The target was muconolactone delta-isomerase from Chitinophagaceae.

Target sequence: MKKFQAVIHFTMDDSFMNLIPSHRTYINYLINKKIVDSYAVSMESRTVWITINAESKTEADKYLAKSPLYRYWSYHIEELVVYDGQLFRLPTVQYN

Starting binder sequence: SISIKELKKIMKKIIKEIKKLVKEAENGEITKEEFLKKLNKVRAKLIKYLSAYDAAEELDDELFDVFLDGMRGKIDIQEMIKKLKKIIAAQ

Modelled complex:
């Protein structure tokens, strides 16, 4: 099992907005399965960061491509050799 | 919580939507781009039930393969229709 960092840039339209709830449901599903370790969104540059546990870059890519928002994404994936952080949960704030 | 009876009803609705989409495509009523958008919307409905129902996960895995190959240009709309028909028939 390896760790991958996805860096995602997205575009938006009305159809994008309608797909956000199903996308968030999908992301929560992946978090609950421990496939996704972290999910962060910035509107400053319309960027999403997702950390993925997978056997390969191809498998990590498959998890990303299954998002309902996939057609709006331009992204790359890097394998991580170091992944450290605090175990901390911020209060929930609902973003895309 | 959602009952198995309710989940089966939801799956029947989703299969019906896929059948409608295939018929529209067969009749030449929609473009490949429109077909992909509609298939993605069906997948979006199905995603809500992935953690609750194994049959939903199985169906989404199969729909996803068709969607991705279509999105990447590996197959045309006629091959997508053919693959979706096989998926529906197996349900």
């Amino acid at each position: 099992m390896k760790k991958f960092q996805a860096v995602i840039h997205f575009t938006m339209d009305d159809s994008f907005m309608n797909l956000i709830p199903s996308h968030r449901t999908y992301i929560n599903y992946l978090i609950n399965k421990k496939i996704v370790d972290s999910y962060a969104v910035s509107m400053e540059s319309r960027t999403v960061w997702i950390t993925i546990n997978a056997e390969s870059k191809t498998e990590a890519d498959k998890y990303l491509a299954k998002s309902p928002l996939y057609r709006y994404w331009s992204y790359h994936i890097e394998e991580l050799v170091v992944y450290d952080g605090q175990l901390f949960r911020l209060p929930t704030v609902q973003y895309n | 919580s959602i009952s198995i009876k309710e989940l089966k009803k939801i799956m029947k609705k989703i299969i019906k939507e896929i059948k409608k989409l295939v018929k529209e495509a067969e009749n030449g009523e929609i473009t490949k781009e429109e077909f992909l958008k509609k298939l993605n919307k069906v997948r979006a409905k199905l995603i809500k039930y992935l953690s609750a129902y194994d049959a939903a996960e199985e169906l989404d895995d199969e729909l996803f393969d068709v969607f991705l190959d279509g999105m990447r240009g590996k197959i045309d709309i006629q091959e997508m229709i053919k693959k979706l028909k096989k998926i529906i028939a197996a349900q």

Every structure and outcome here came from computer prediction, and none was measured.

## Round 1: Lys37Gln

We began with Lys37Gln in the binder's second helix, where the lysine lay against the target's Arg71 despite their shared positive charge. With this substitution, binding was expected to stay level with the starting design, which we kept.

The glutamine only grazed Arg71, while salt bridges appeared from binder Glu33 to target Arg71 and from binder Asp60 to target Lys66. Relief from repulsion may have been offset by lost packing.

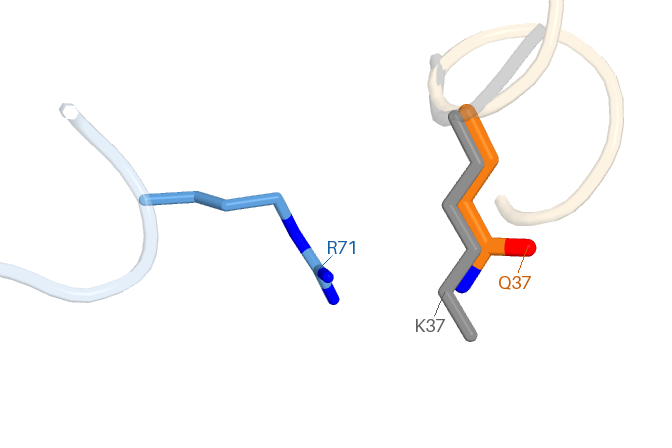
Lys37Gln beside the target's Arg71, with the old side chain in gray, the new one in orange and target residues in blue. The close-ups each come from a single predicted structure, whose polar contacts are dashed; the text goes by what most predictions agree on, which may be fewer bonds.

## Round 2: Phe64Trp

Phe64Trp changed a ring on the binder's third helix that rested on the target's Lys62, Ala65 and Lys66. This variant was predicted to bind more loosely than the starting design.

It could not be placed reliably on the target, so we had no new contacts to read. Perhaps tryptophan's double ring was too bulky for that surface.

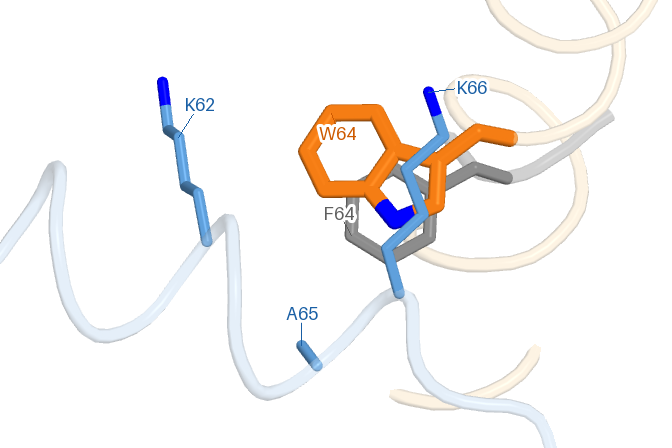
Phe64Trp with the target's Lys62, Ala65 and Lys66.

## Round 3: Asp60Glu

Next came Asp60Glu, also on the third helix, where the aspartate only brushed the target's Lys66. Predicted binding was better than that of the starting design, and this became the best design so far.

The glutamate formed a salt bridge with Lys66, and binder Ala44 settled against target Pro68. An extra methylene probably brought the same negative charge within easier reach of the lysine.

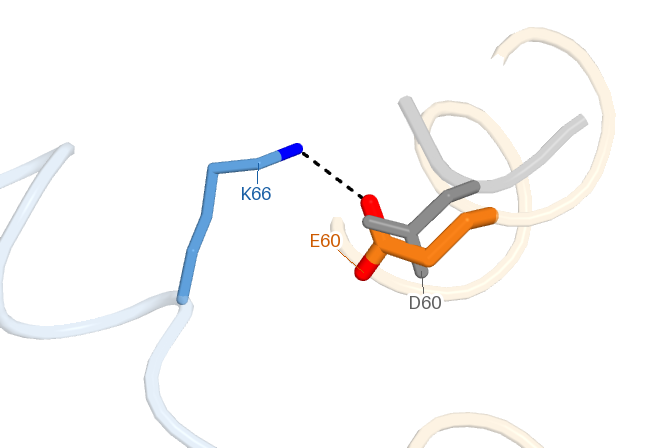
Asp60Glu with the target's Lys66.

## Round 4: Ser51Ile

Ser51Ile replaced a second-helix serine that made only glancing contact with the target's Tyr29. Computed affinity was reduced relative to the best design so far, so the serine stayed.

The isoleucine packed against Tyr29, but the salt bridge from binder Glu60 to target Lys66 disappeared. The branched side chain may have nudged the binder, trading one contact for another.

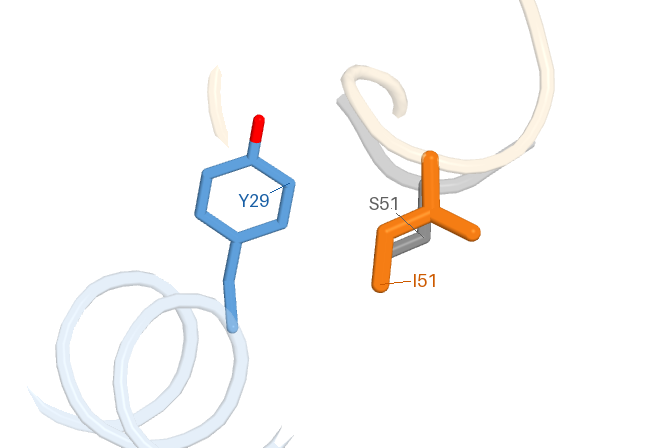
Ser51Ile with the target's Tyr29.

## Round 5: Asn40Arg

With Asn40Arg we turned to a second-helix residue that lay against the target's Pro68 and hydrogen-bonded to its backbone. The affinity predicted for this variant trailed the best design so far by a wide margin.

No dependable binding arrangement emerged. A long arginine would plausibly struggle to reproduce the short amide's hydrogen bond, and it would bring positive charge near the target's Arg71.

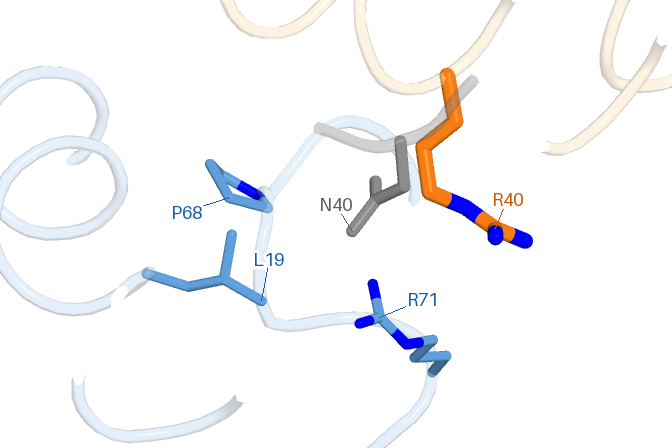
Asn40Arg with the target's Leu19, Pro68 and Arg71.

## Round 6: Asp65Glu

Asp65Glu lengthened an acid on the binder's third helix that had no consistent contact with the target. Taken on its own, it appeared neutral for predicted binding and was not kept.

The glutamate did reach the target's Lys62 and form a salt bridge. Exposed charge pairs often contribute little, because water already solvates both partners well, and that may have been the case here.

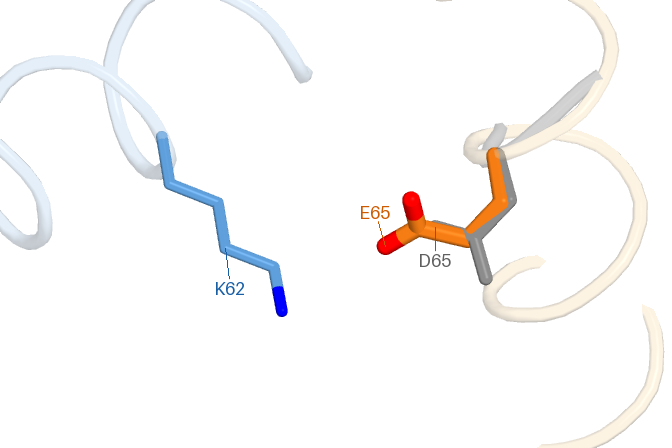
Asp65Glu with the target's Lys62.

## Round 7: Ile18Ala

Ile18Ala lay in the binder's first helix, where the isoleucine had no lasting contact with the target. With this substitution, binding was expected to increase over the best design so far, and we carried it forward alongside Glu60.

The alanine stayed clear of the target too, but binder Phe67 now packed on target Tyr70. A smaller side chain may have let the binder's helices settle differently, although the contacts did not establish a cause.

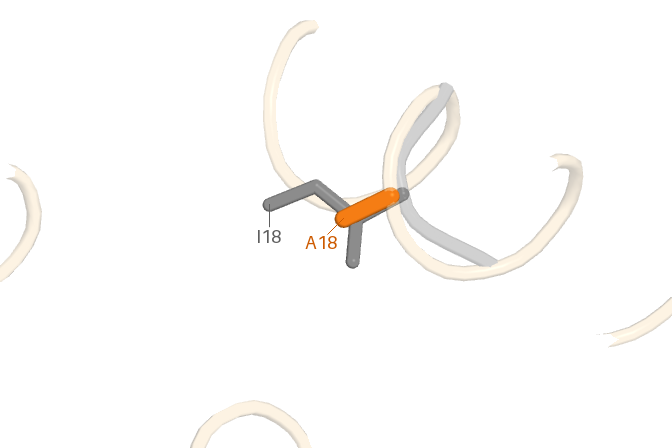
Ile18Ala, with no target residue close enough to be drawn.

## Round 8: Ser51Ile

We returned to Ser51Ile, now in a binder whose serine rested against the target's Tyr29. The prediction pointed to looser binding than in the best design so far.

Isoleucine also packed on Tyr29, while binder Phe67 lost its contact with target Tyr70. Again, added bulk on the second helix seemed to be paid for on the third.

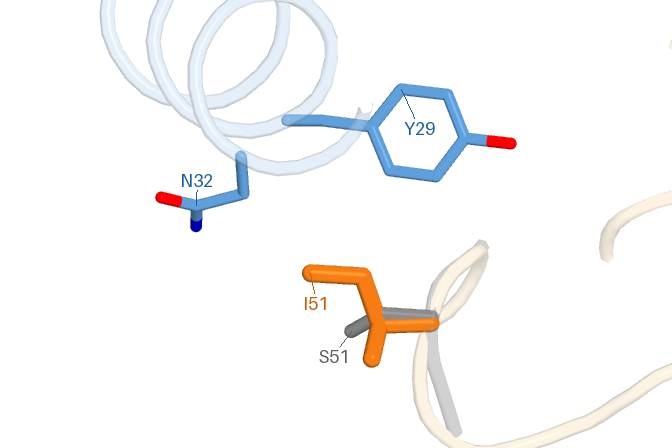
Ser51Ile with the target's Tyr29 and Asn32.

## Round 9: Lys48Arg

Lys48Arg exchanged one positive residue for another on the second helix, where the lysine just skimmed the target's Thr25. Modelled binding was better than that of the best design so far, and Arg48 joined Ala18 and Glu60.

The arginine lay against the target's Pro21 and Ser22, while packing was lost between binder Ile47 and target Thr25, and between binder Ser51 and target Tyr29. Since the charge was unchanged, the gain probably came from shape, with the broad, flat guanidinium group covering more of that target helix.

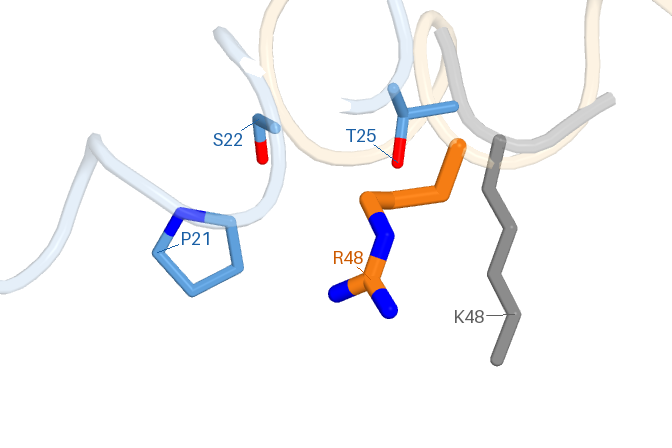
Lys48Arg with the target's Pro21, Ser22 and Thr25.

## Round 10: Phe67Arg

Phe67Arg altered the third-helix ring that packed on the target's Tyr70. Predicted affinity was sharply reduced from the best design so far.

The arginine sat near the like-charged Arg71 of the target. Binder Leu68 came away from target Ala65 and Tyr70, and binder Arg48 from target Ser22. Replacing aromatic packing with charge repulsion likely unsettled much of the interface.

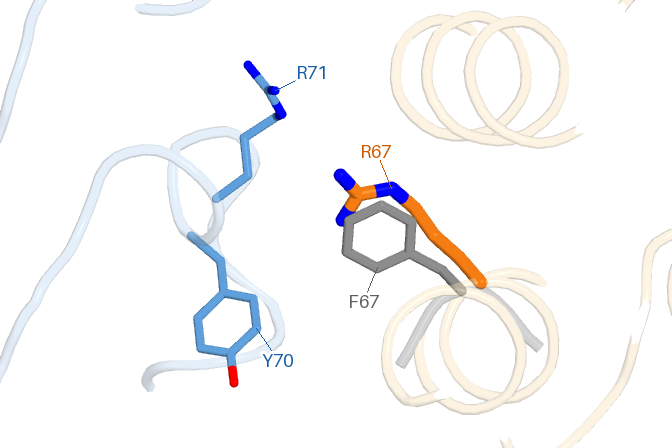
Phe67Arg with the target's Tyr70 and Arg71.

## Round 11: Ser51Ile

Ser51Ile came up again, this time with Arg48 in place and the serine only lightly touching the target's Tyr29. Its computed affinity fell short of the best design so far.

Isoleucine packed on Tyr29 as before. However, binder Leu68 left target Ala65, and the target's Tyr70 lost both its packing with binder Met71 and its hydrogen bond with binder Arg72. In every background, this substitution had cost third-helix contacts, suggesting that it shifted how the binder sat.

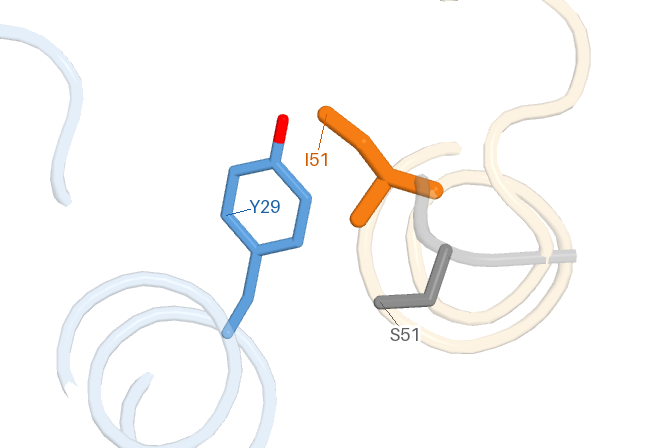
Ser51Ile with the target's Tyr29, the old binder laid onto the new pose.

## Round 12: Asn40Ala

Asn40Ala removed the binder amide that hydrogen-bonded to the backbone of the target's Pro68. By itself, it appeared to disfavor binding strongly in the prediction.

Alanine could not make that bond and merely brushed the target's Arg71, from which binder Lys37 also drew away. Both a larger and a smaller residue had now fared badly here, which pointed to the asparagine's hydrogen bond as the likely requirement.

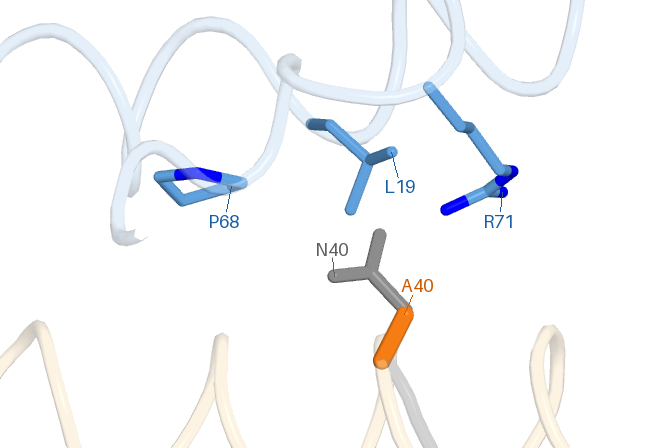
Asn40Ala with the target's Leu19, Pro68 and Arg71.

## Round 13: Arg43His

One helical turn along, Arg43His replaced a binder residue that hydrogen-bonded to the backbone of the target's Lys66. With this change, binding was expected to drop far below the best design so far.

The position of the binder on the target became uncertain. Histidine, being shorter and usually uncharged, probably could not reach the backbone as arginine had.

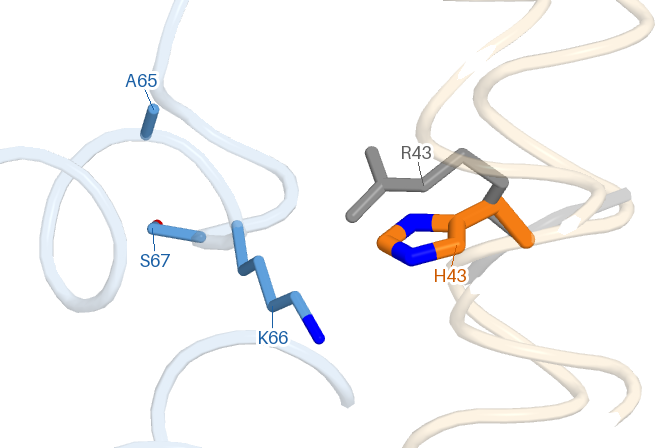
Arg43His with the target's Ala65, Lys66 and Ser67.

## Round 14: Leu68Met

Leu68Met changed a third-helix side chain that packed against the target's Ala65 and Tyr70. It was predicted to bind much more loosely than the best design so far.

Methionine retained contact with Tyr70 but not Ala65, and binder Arg72 lost its hydrogen bond to Tyr70. Both side chains are hydrophobic and similar in size, so leucine's branched shape was probably what suited this spot.

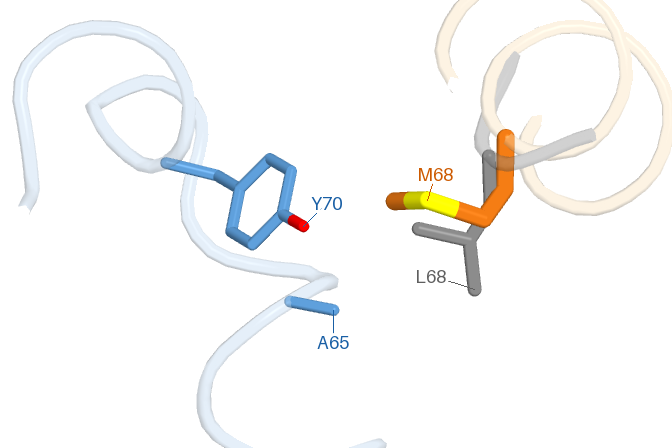
Leu68Met with the target's Ala65 and Tyr70.

## Round 15: Glu57Asn

Glu57Asn shortened and neutralized a third-helix residue that hydrogen-bonded to the target's Tyr29. Predicted binding was on par with the best design so far, and the glutamate remained.

Asparagine made a hydrogen bond to the same tyrosine, suggesting that a polar partner was sufficient here and the negative charge dispensable.

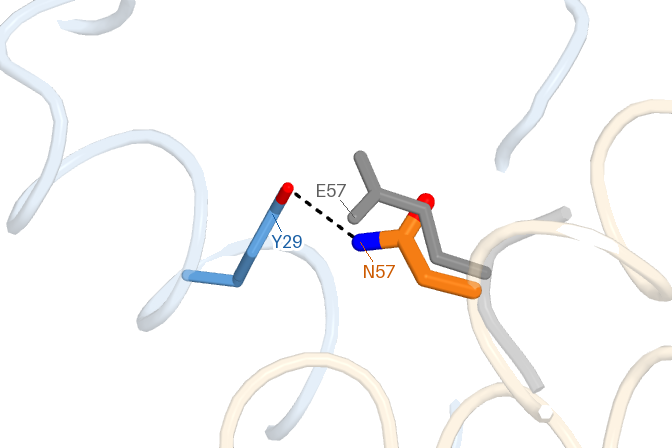
Glu57Asn with the target's Tyr29.

## Round 16: Asp65Glu

We revisited Asp65Glu in the binder that now carried Ala18 and Arg48, where the aspartate still had no stable target contact. Computed affinity was essentially unchanged, so the substitution was left out.

The salt bridge to the target's Lys62 formed again, consistent with an exposed pairing that added little.

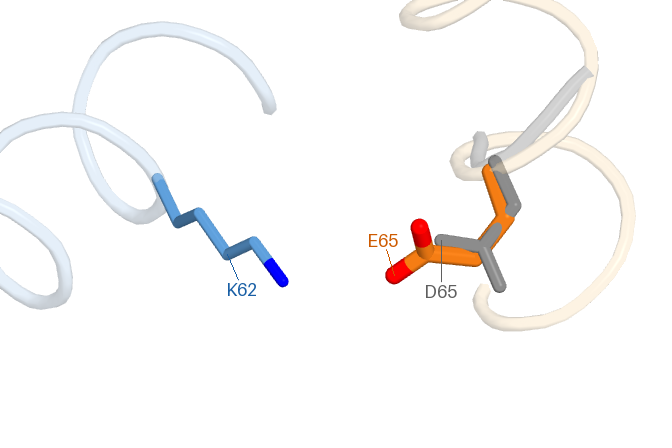
Asp65Glu with the target's Lys62.

## Round 17: Ile47Glu

Ile47Glu put an acid on the second helix, where isoleucine packed against the target's Tyr26 and Pro68. The affinity predicted for it lagged far behind the best design so far.

The variant had no trustworthy placement on the target. Glutamate would give up hydrophobic packing and press a charge against those rings, which most likely explained the drop.

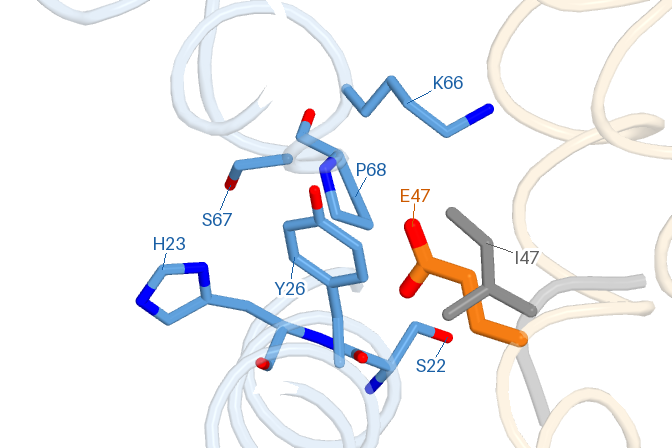
Ile47Glu with target residues including Tyr26 and Pro68, the variant laid onto the earlier design's pose.

## Round 18: Lys83Arg

Lys83Arg sat in the binder's fourth helix, where the lysine made no regular contact with the target. On its own, it appeared to leave predicted binding level with the best design so far, and it was not adopted.

The arginine did not engage the target either, as we might expect of a conservative change away from the interface.

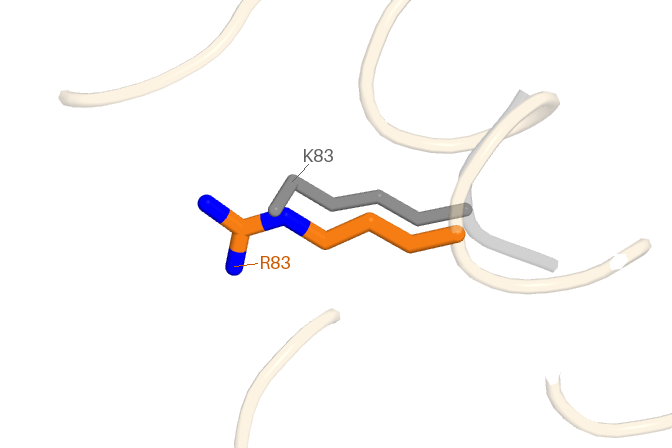
Lys83Arg, with no target residue near enough to be drawn.

## Round 19: Leu50Phe

Leu50Phe enlarged a second-helix residue that packed on the target's Tyr29. With this substitution, binding was expected to stay level with the best design so far, and leucine was retained.

The phenylalanine touched the target's Tyr26 as well as Tyr29. There was apparently room for a ring, but the contacts did not explain why the extra packing brought no gain.

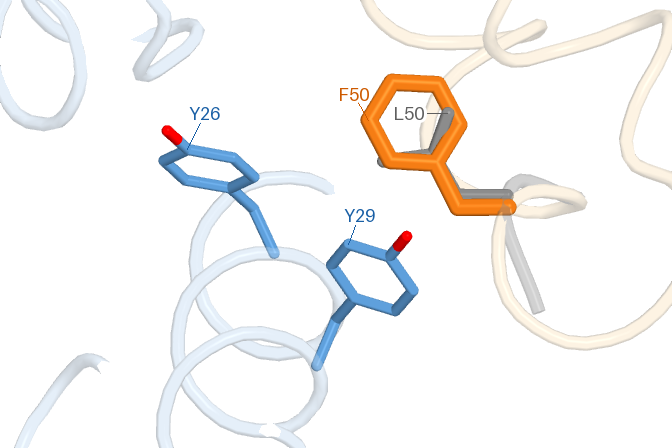
Leu50Phe with the target's Tyr26 and Tyr29.

## The final design

The best design overall carried Ile18Ala/Lys48Arg/Asp60Glu. It had a confidently modelled interface and was predicted to bind far better than the starting design.

Final binder sequence: SISIKELKKIMKKIIKEAKKLVKEAENGEITKEEFLKKLNKVRAKLIRYLSAYDAAEELEDELFDVFLDGMRGKIDIQEMIKKLKKIIAAQ

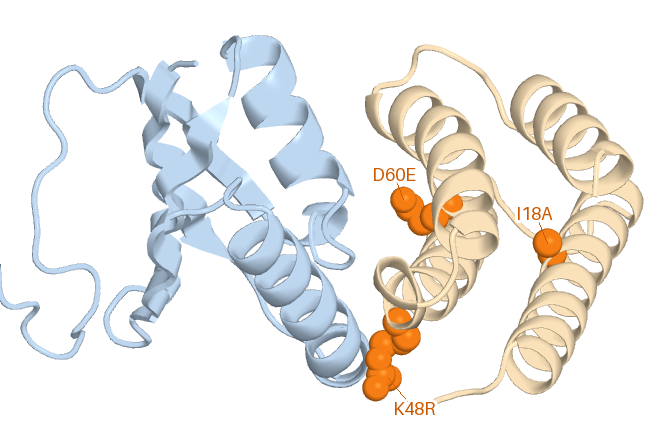
The whole final complex, with the target in pale blue, the binder in pale orange and the side chains that differ from the start as orange spheres.

So what did this target want? The predictions favored a binder that held the target's Lys66 to Pro68 stretch by backbone hydrogen bonds, from a short amide at binder Asn40 and a long donor at Arg43. They also favored closely fitted hydrophobic side chains: binder Ile47 on target Tyr26 and Pro68, Phe64 on Ala65 and Lys66, Phe67 on Tyr70, and Leu68 on Ala65 and Tyr70.

Around these, the preference was for glutamate at binder position 60 to reach target Lys66, arginine at 48 to cover target Pro21 and Ser22, and alanine at 18, which presumably acted indirectly. Facing the target's Tyr29, binder position 50 accepted leucine or phenylalanine, and 57 accepted either hydrogen-bonding residue tried.

The predictions argued against replacing binder Asn40 or Arg43, putting charge at 47 or 67, enlarging Phe64 to tryptophan, exchanging Leu68 for methionine, or placing isoleucine at 51. A new contact alone was not enough, and they tended to favor additions that left the central packing and backbone hydrogen bonds intact.